The target is a bacterial muconolactone isomerase domain-containing protein.

Target sequence: MQRETHAQSANPPTPTTKILAIGTLNPGVDPAAARAILPIEVRETVKLYLDGKIDQWYSLQGRPGVAFILNVTDAAAAHAMLEKLPLGQAHLMSFELTPLAPLNPLR

Starting nanobody, numbered sequentially along the chain: EVQLLESGGGEVQPGGSLRLSCAASGFTFSESSMSWYRQAPGKQREWVSTILTNGLGFYAESVKGRFTISRDNAKNTLYLQMSSLRAEDTAVYYCAKFETIYDSTTYRSRLRAYWGQGTLVTVKP

Predicted complex (target, then binder):
Amino acid sequence: MQRETHAQSANPPTPTTKILAIGTLNPGVDPAAARAILPIEVRETVKLYLDGKIDQWYSLQGRPGVAFILNVTDAAAAHAMLEKLPLGQAHLMSFELTPLAPLNPLR
Amino acid sequence: EVQLLESGGGEVQPGGSLRLSCAASGFTFSESSMSWYRQAPGKQREWVSTILTNGLGFYAESVKGRFTISRDNAKNTLYLQMSSLRAEDTAVYYCAKFETIYDSTTYRSRLRAYWGQGTLVTVKP
């Protein structure tokens, strides 16, 4: 029995399992705009959490912003999802995305 | 090329009303949130109102209940209906559009902002 695969790669790519999203207010944003939108933002964020898109969520300490651990694994899809939130639609918050995998020794 | 052209400013007595318009071109208007900002002499530019693509509007506390933001997607026009105007509403009013540019190679976003030339609103003392 022959299961010949292309074995040129020494390690297969580790798939992304989570995305870390750090959201901060854009430069020059009036904080009053963010404060006005925040109550709706919170409700929409809770929906993403309940739908399983957000795994964990945190406020940043020492500066305005949020940290999400996302279950969405495609970075472009994660960005599009976050841009649909009210602060994203209003372009008051931008996210830096970092794809994550389990620690290398635990793979 | 994105263009934003404000109109409708002028002089008004306290308690009066004005409607500002912003004619937009160079982008898909219906798919963009839109905002009004204002700048009084000697002050920093401040946020007034934002309307999302679904028509939901948000307002600064200082104008809530007196100003109404609206949009006409068929005319590519943003509006600000101002009523119960006060002396502190005197400012140059700006139409603004922002877009976020996502770089999938660096996983970072950056903001690009577009502003109109402004229209002056003066509320007489």

Every structure and binding effect described here is computed, not measured.

Problem: The binder's L52, in CDR2, rests against target P86 and Q89. What does L52->F do?

Solution: The ranking hardly moves, so leucine stays. The ring meets the same two residues, and its extra bulk seems to add little here.

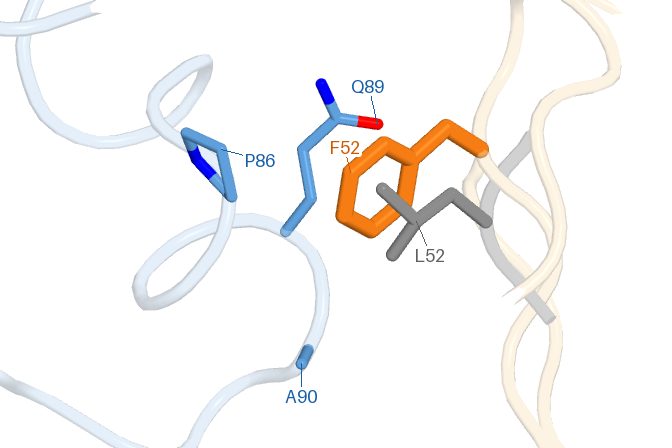
L52->F beside target P86, Q89 and A90, with the old side chain gray, the new one orange and target residues blue. Only one of the repeated predictions is pictured each time, with dashes for its possible hydrogen bonds; the description keeps to bonds found in a majority of the models.

Problem: In CDR3, L111 lies against target N26 and H91. How does L111->H fare?

Solution: It brings a large predicted gain and becomes the working design. Histidine still touches N26 and forms hydrogen bonds to target N26 and S94. Those bonds may help, or leucine may simply fit this polar patch poorly.

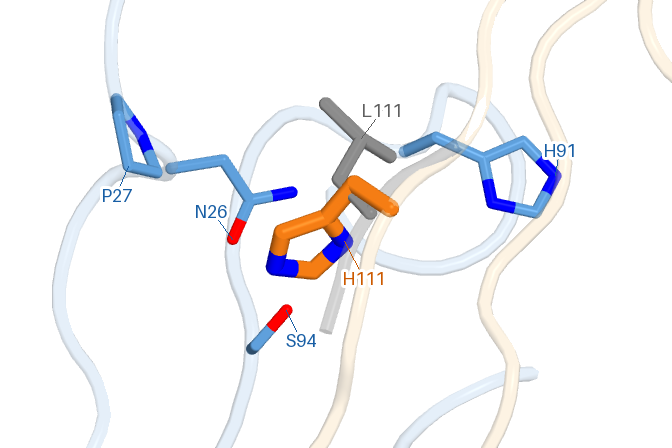
L111->H with target N26, H91 and S94.

Problem: Y107 in CDR3 covers target A75, L97 and P99, with a backbone hydrogen bond to L97. What if Y107->L is combined with L52->F, next to target P86 and Q89?

Solution: The pair ranks higher, and both mutations are kept. L107 preserves tyrosine's contacts, while F52 now also reaches target I37 and A90. Binder H111 gains contact with target H91, including a hydrogen bond, though T53 loses its bond to target Q89 and L56 eases off target I40. Better hydrophobic fit is plausible, but neither mutation can take sole credit.

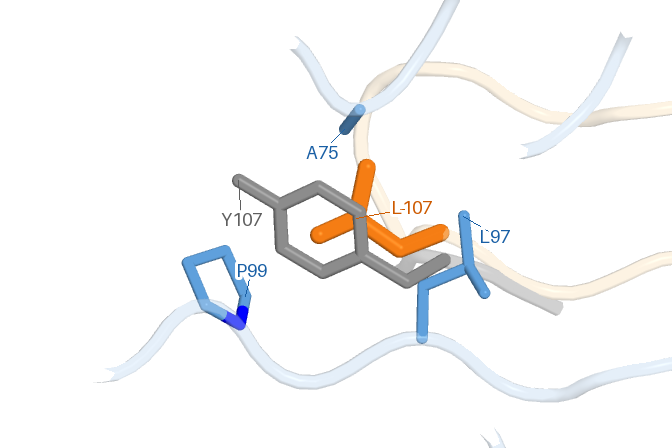
Y107->L with target A75, L97 and P99.

Problem: Y102 in CDR3 leans on target H79. Does removing its hydroxyl with Y102->F matter?

Solution: The variant scores about level with the working design and is set aside. Phenylalanine touches target H79 and L97, and the hydroxyl appears dispensable.

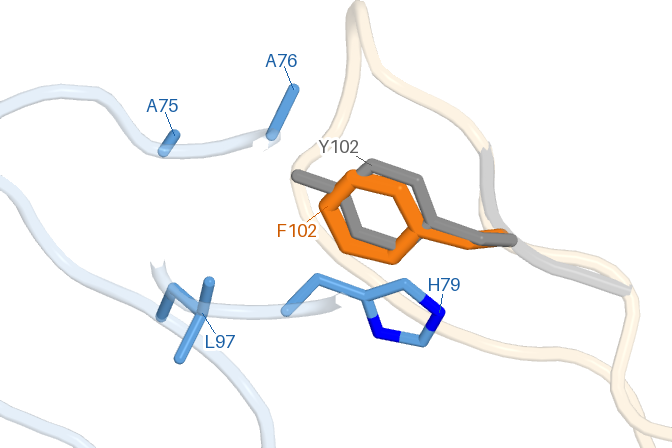
Y102->F near target H79 and L97.

Problem: The binder's F52 spans target I37, P86, Q89 and A90. What happens with the small, polar side chain of F52->T?

Solution: The modelled interaction gets much weaker. Threonine retains only Q89. Nearby binder residues pick up some contacts, but the backbones of F98 and T100 lose their hydrogen bonds to target H91, suggesting that the disturbance spreads to CDR3.

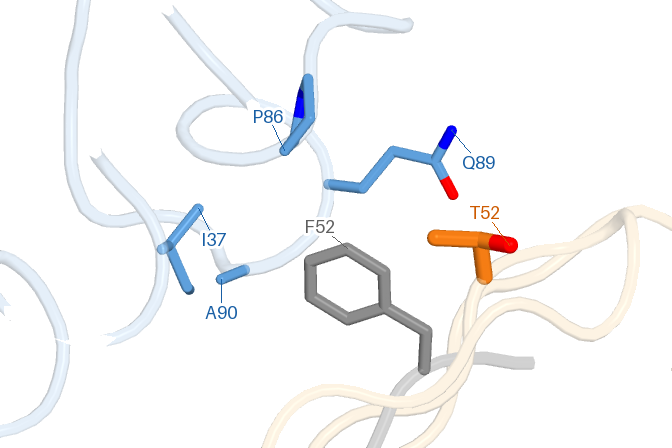
F52->T with target I37, P86, Q89 and A90.

Problem: In CDR3, T105 has no lasting target contact, while L107 sits on target A75, L97 and P99. What comes of T105->G together with L107->Y?

Solution: This step scores far below the working design. Tyrosine makes the same contacts as leucine, and binder S109 gains a hydrogen bond to target H79, but T100 and H111 each lose one to target H91. Glycine may loosen the loop, although its effect cannot be separated from tyrosine's.

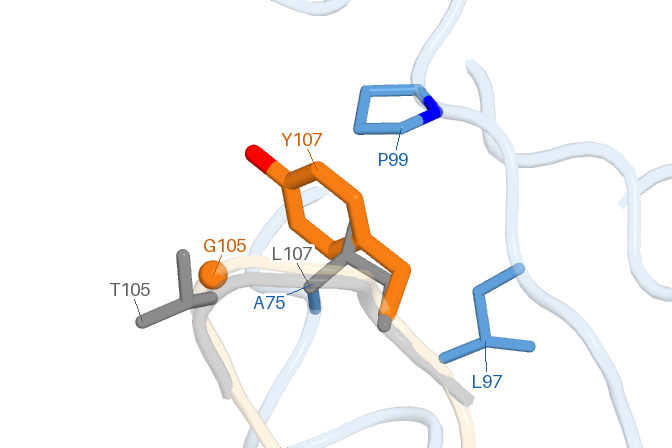
L107->Y and T105->G with target A75, L97 and P99.

Problem: T100 in CDR3 touches target E83 and hydrogen-bonds to target H91. How does T100->Y fare alongside F52->V, which replaces the ring spanning target I37 and P86?

Solution: The pair ranks far lower. No reliable bound arrangement emerges, so there are no new contacts to interpret. Crowding by tyrosine and loss of the ring at 52 are both possible causes.

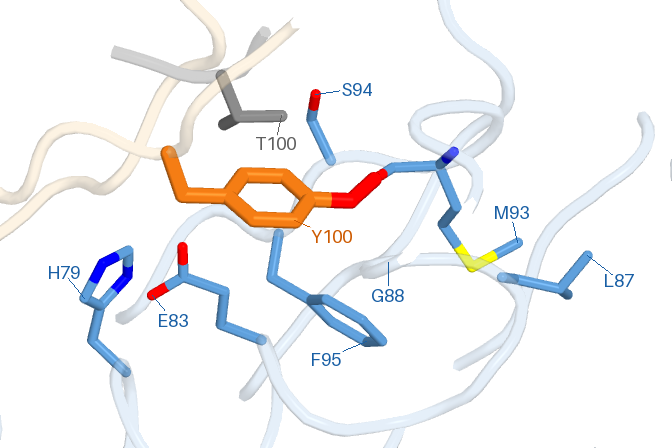
T100->Y with target residues including H79, E83 and F95.

Problem: The binder's L107 contacts target A75, L97 and P99. What does introducing a charge with L107->K do?

Solution: The result is a predicted loss. Lysine keeps the backbone bond and still lies along L97 and P99, but gives up A75. This nonpolar patch probably suits leucine better than a charged side chain.

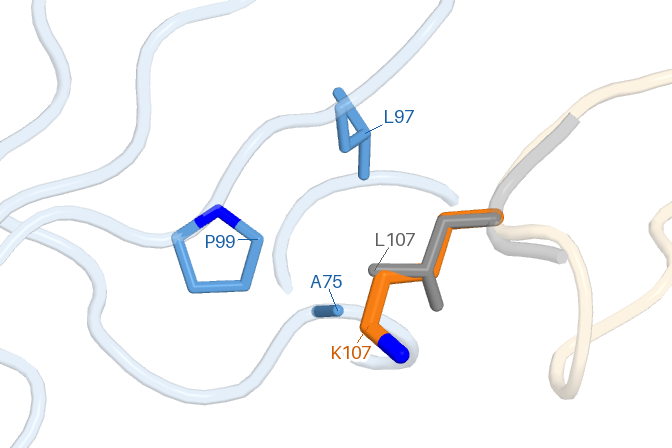
L107->K with target A75, L97 and P99.

Problem: F52->G removes the binder side chain that meets target I37, P86, Q89 and A90. How does the design respond?

Solution: It becomes a poorer predicted binder. Glycine only grazes Q89, and framework W47 loses target D30 and A32 while gaining I37. Lost packing likely matters, yet the drop is milder than with threonine, so size alone is not the explanation.

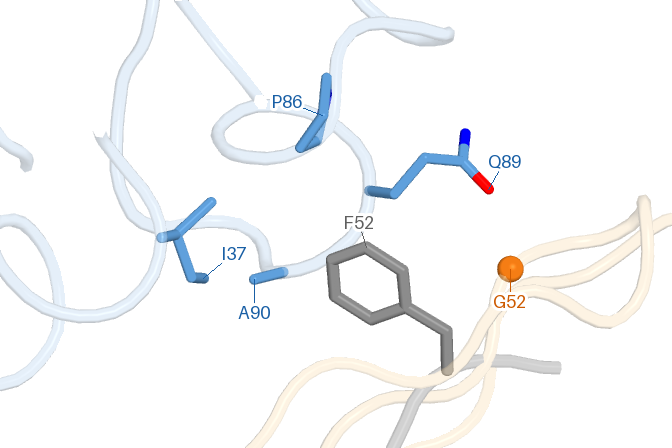
F52->G with target I37, P86, Q89 and A90.

Problem: Y59 in CDR2 just brushes target A36. What is the effect of Y59->F?

Solution: Predicted binding is essentially unchanged, and tyrosine stays. Phenylalanine is equally peripheral. Binder H111 loses its hydrogen bond to the target H91 backbone at no apparent cost.

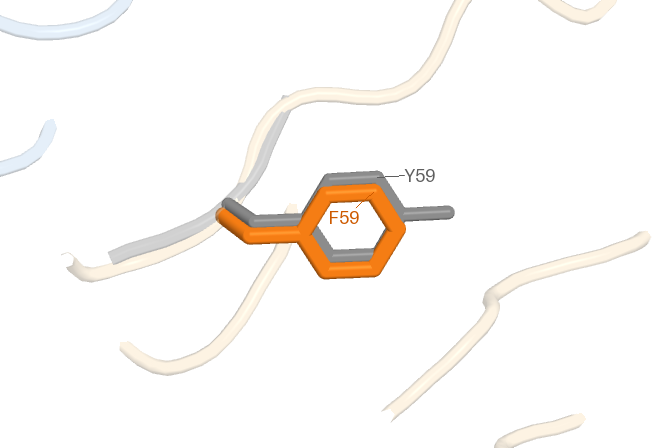
Y59->F, with no target residue close enough to draw.

Problem: The binder's H111 touches and hydrogen-bonds to both target N26 and H91. Where does H111->V rank?

Solution: It ranks higher, and valine joins the working design. V111 simply rests against N26, so histidine's hydrogen bonds are evidently not required. The contacts do not explain the gain, though a compact, branched residue might suit the loop's shape.

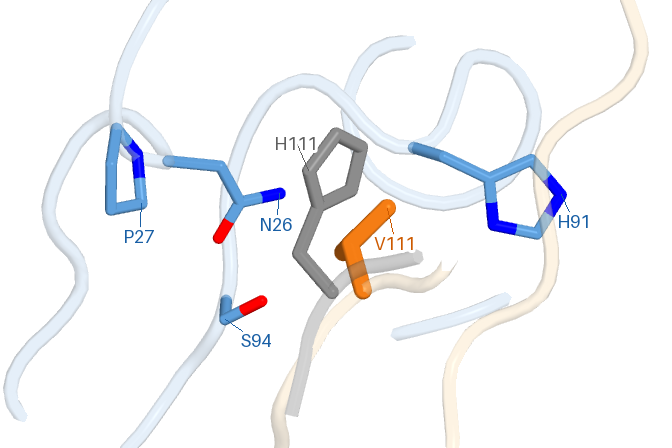
H111->V with target N26, H91 and S94.

Problem: S33 in CDR1 hydrogen-bonds to the backbone of target Q89, and R108 in CDR3 forms a salt bridge with target E96. What do S33->M and R108->Y do together?

Solution: They produce a large predicted loss. Methionine lies against target Q89 and A90, and tyrosine against E96, but the hydrogen bond and salt bridge are gone. Both losses may contribute.

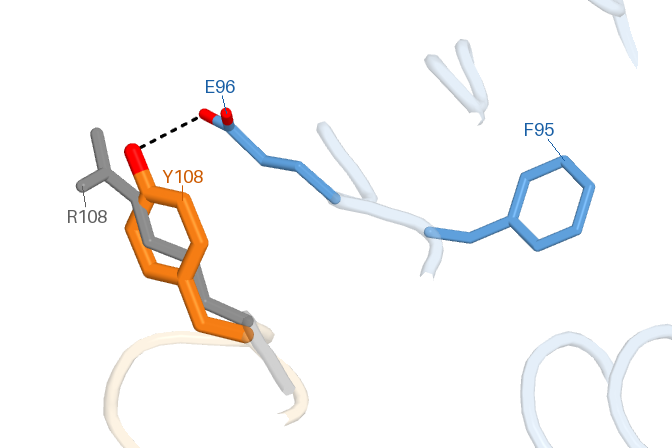
R108->Y with target F95 and E96.

Problem: How does S33->N compare, putting a longer polar residue where the binder's serine bonds to the target Q89 backbone?

Solution: It scores below the working design. Asparagine also bonds to that backbone, so the contacts offer no clear cause. The space may favor a smaller side chain.

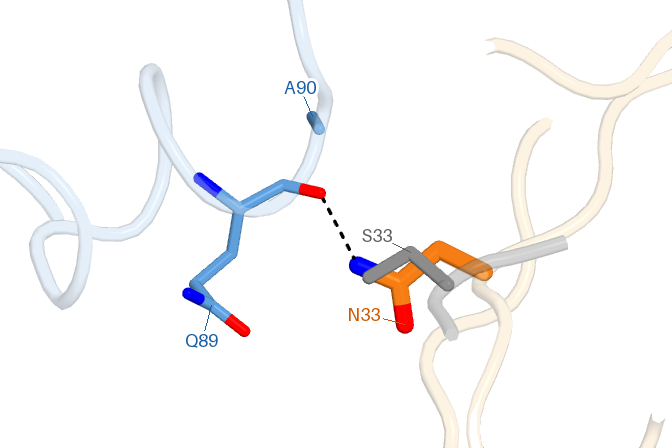
S33->N with target Q89 and A90.

Problem: L56 in CDR2 makes only glancing contact with target I40. Does L56->K change anything?

Solution: The two versions rank about equally, so leucine remains. Lysine settles against I40, presumably with its charged tip free to face water.

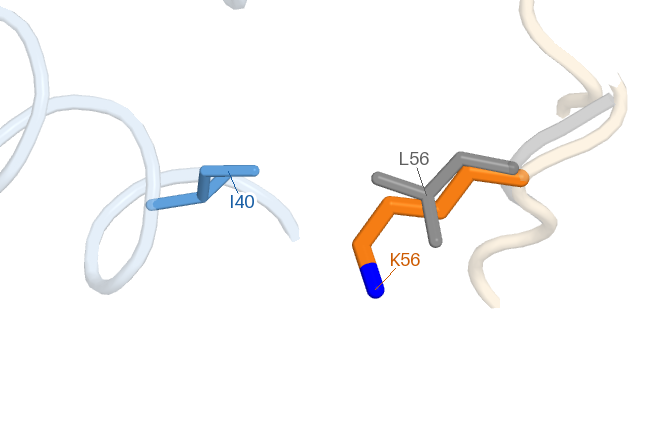
L56->K beside target I40.

Problem: The binder's R108 lies against target E96 and pairs with its charge. What does the broad ring of R108->W offer?

Solution: The modelled interaction gets weaker. Tryptophan still contacts E96 but cannot form a salt bridge, the likely source of the cost.

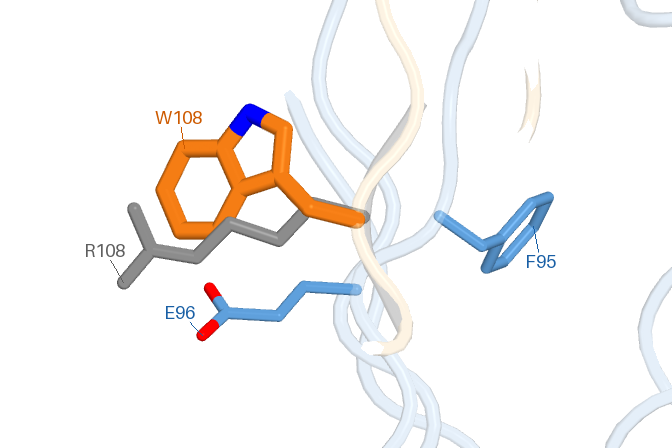
R108->W with target F95 and E96.

Problem: What about R108->Y alone, replacing the binder's charge opposite target E96 with a hydroxyl-bearing ring?

Solution: This variant is a poorer predicted binder. Tyrosine touches and hydrogen-bonds to E96, which apparently cannot replace the charge pair. The drop is smaller than when S33->M accompanies it, suggesting that methionine adds its own penalty.

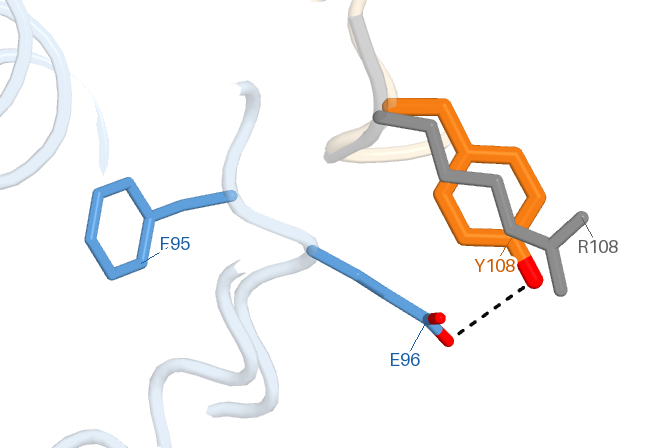
R108->Y beside target F95 and E96.

Problem: R108->F exchanges the same binder arginine, the partner of target E96, for a wholly nonpolar ring. How does it score?

Solution: It falls below the working design. Phenylalanine finds no stable target contact. With all three aromatic replacements ranking lower, positive charge looks like the useful feature here.

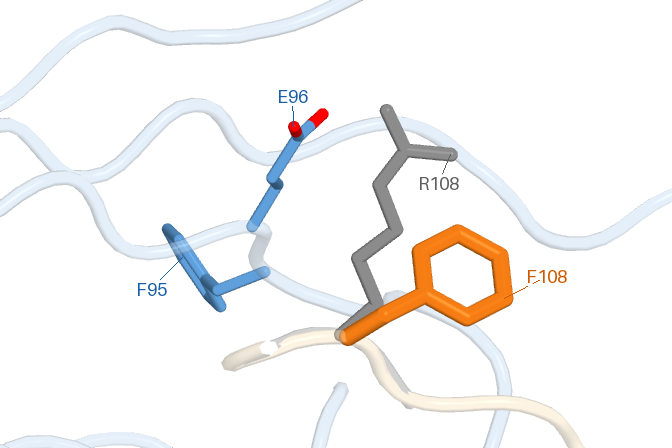
R108->F with target F95 and E96.

Problem: In CDR3, S109 skims target H79, S94 and F95, while V111 touches target N26. What follows from S109->D plus V111->I?

Solution: The step is a predicted loss, and neither mutation is kept. Aspartate gains hydrogen bonds to H79 and the F95 backbone and presses against S94, but its negative charge sits near target E83. Isoleucine still meets N26. Repulsion may outweigh the new bonds, though the added bulk at 111 could also be responsible.

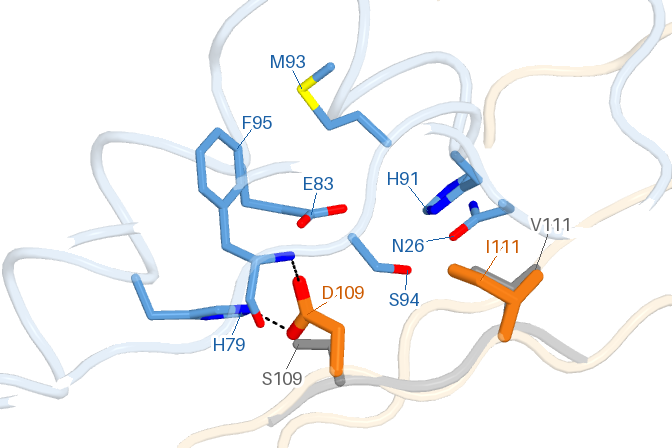
S109->D and V111->I with target N26, H79, E83, S94 and F95.

The best design overall carries L52->F, Y107->L and L111->V, the last by way of histidine. It ranks far above the start, and its interface is predicted with confidence.

Final sequence: EVQLLESGGGEVQPGGSLRLSCAASGFTFSESSMSWYRQAPGKQREWVSTIFTNGLGFYAESVKGRFTISRDNAKNTLYLQMSSLRAEDTAVYYCAKFETIYDSTTLRSRVRAYWGQGTLVTVKP

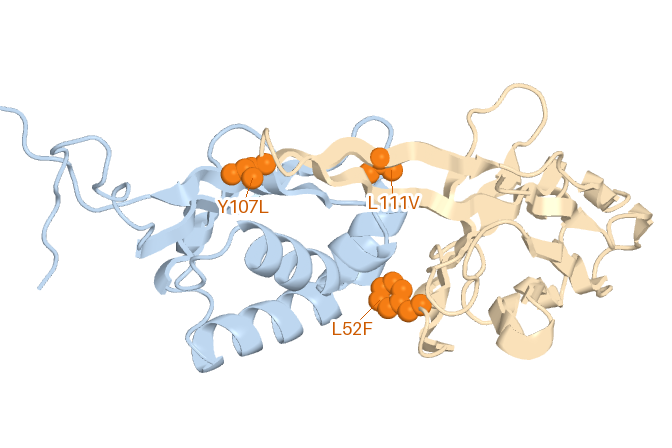
The final complex, with the target pale blue, the binder pale orange and side chains that differ from the start as orange spheres.

Against this target, the predictions favor hydrophobic packing supported by a few well-placed polar contacts. Binder F52 and L107 do well together, the ring covering target I37, P86, Q89 and A90, and the leucine covering target A75, L97 and P99. Compact valine is the best residue tried at 111, beside target N26. Small, polar S33 is preferred at the target Q89 backbone, and positively charged R108 opposite target E96.

Several other binder residues support the modelled interface: W47 against target D30, A32, A33 and A36, F58 against target I37 and I40, and F98 and T100 at target H91. Binder positions 56, 59 and 102 tolerate the mutations tried.

The predictions argue against small residues at binder position 52, larger ones at 33, lysine at 107 and aromatics at 108. Tyrosine at 100, glycine at 105 and aspartate at 109 also warrant caution, although each appears only in a paired mutation. Extra hydrogen bonds alone do not guarantee a better predicted binder.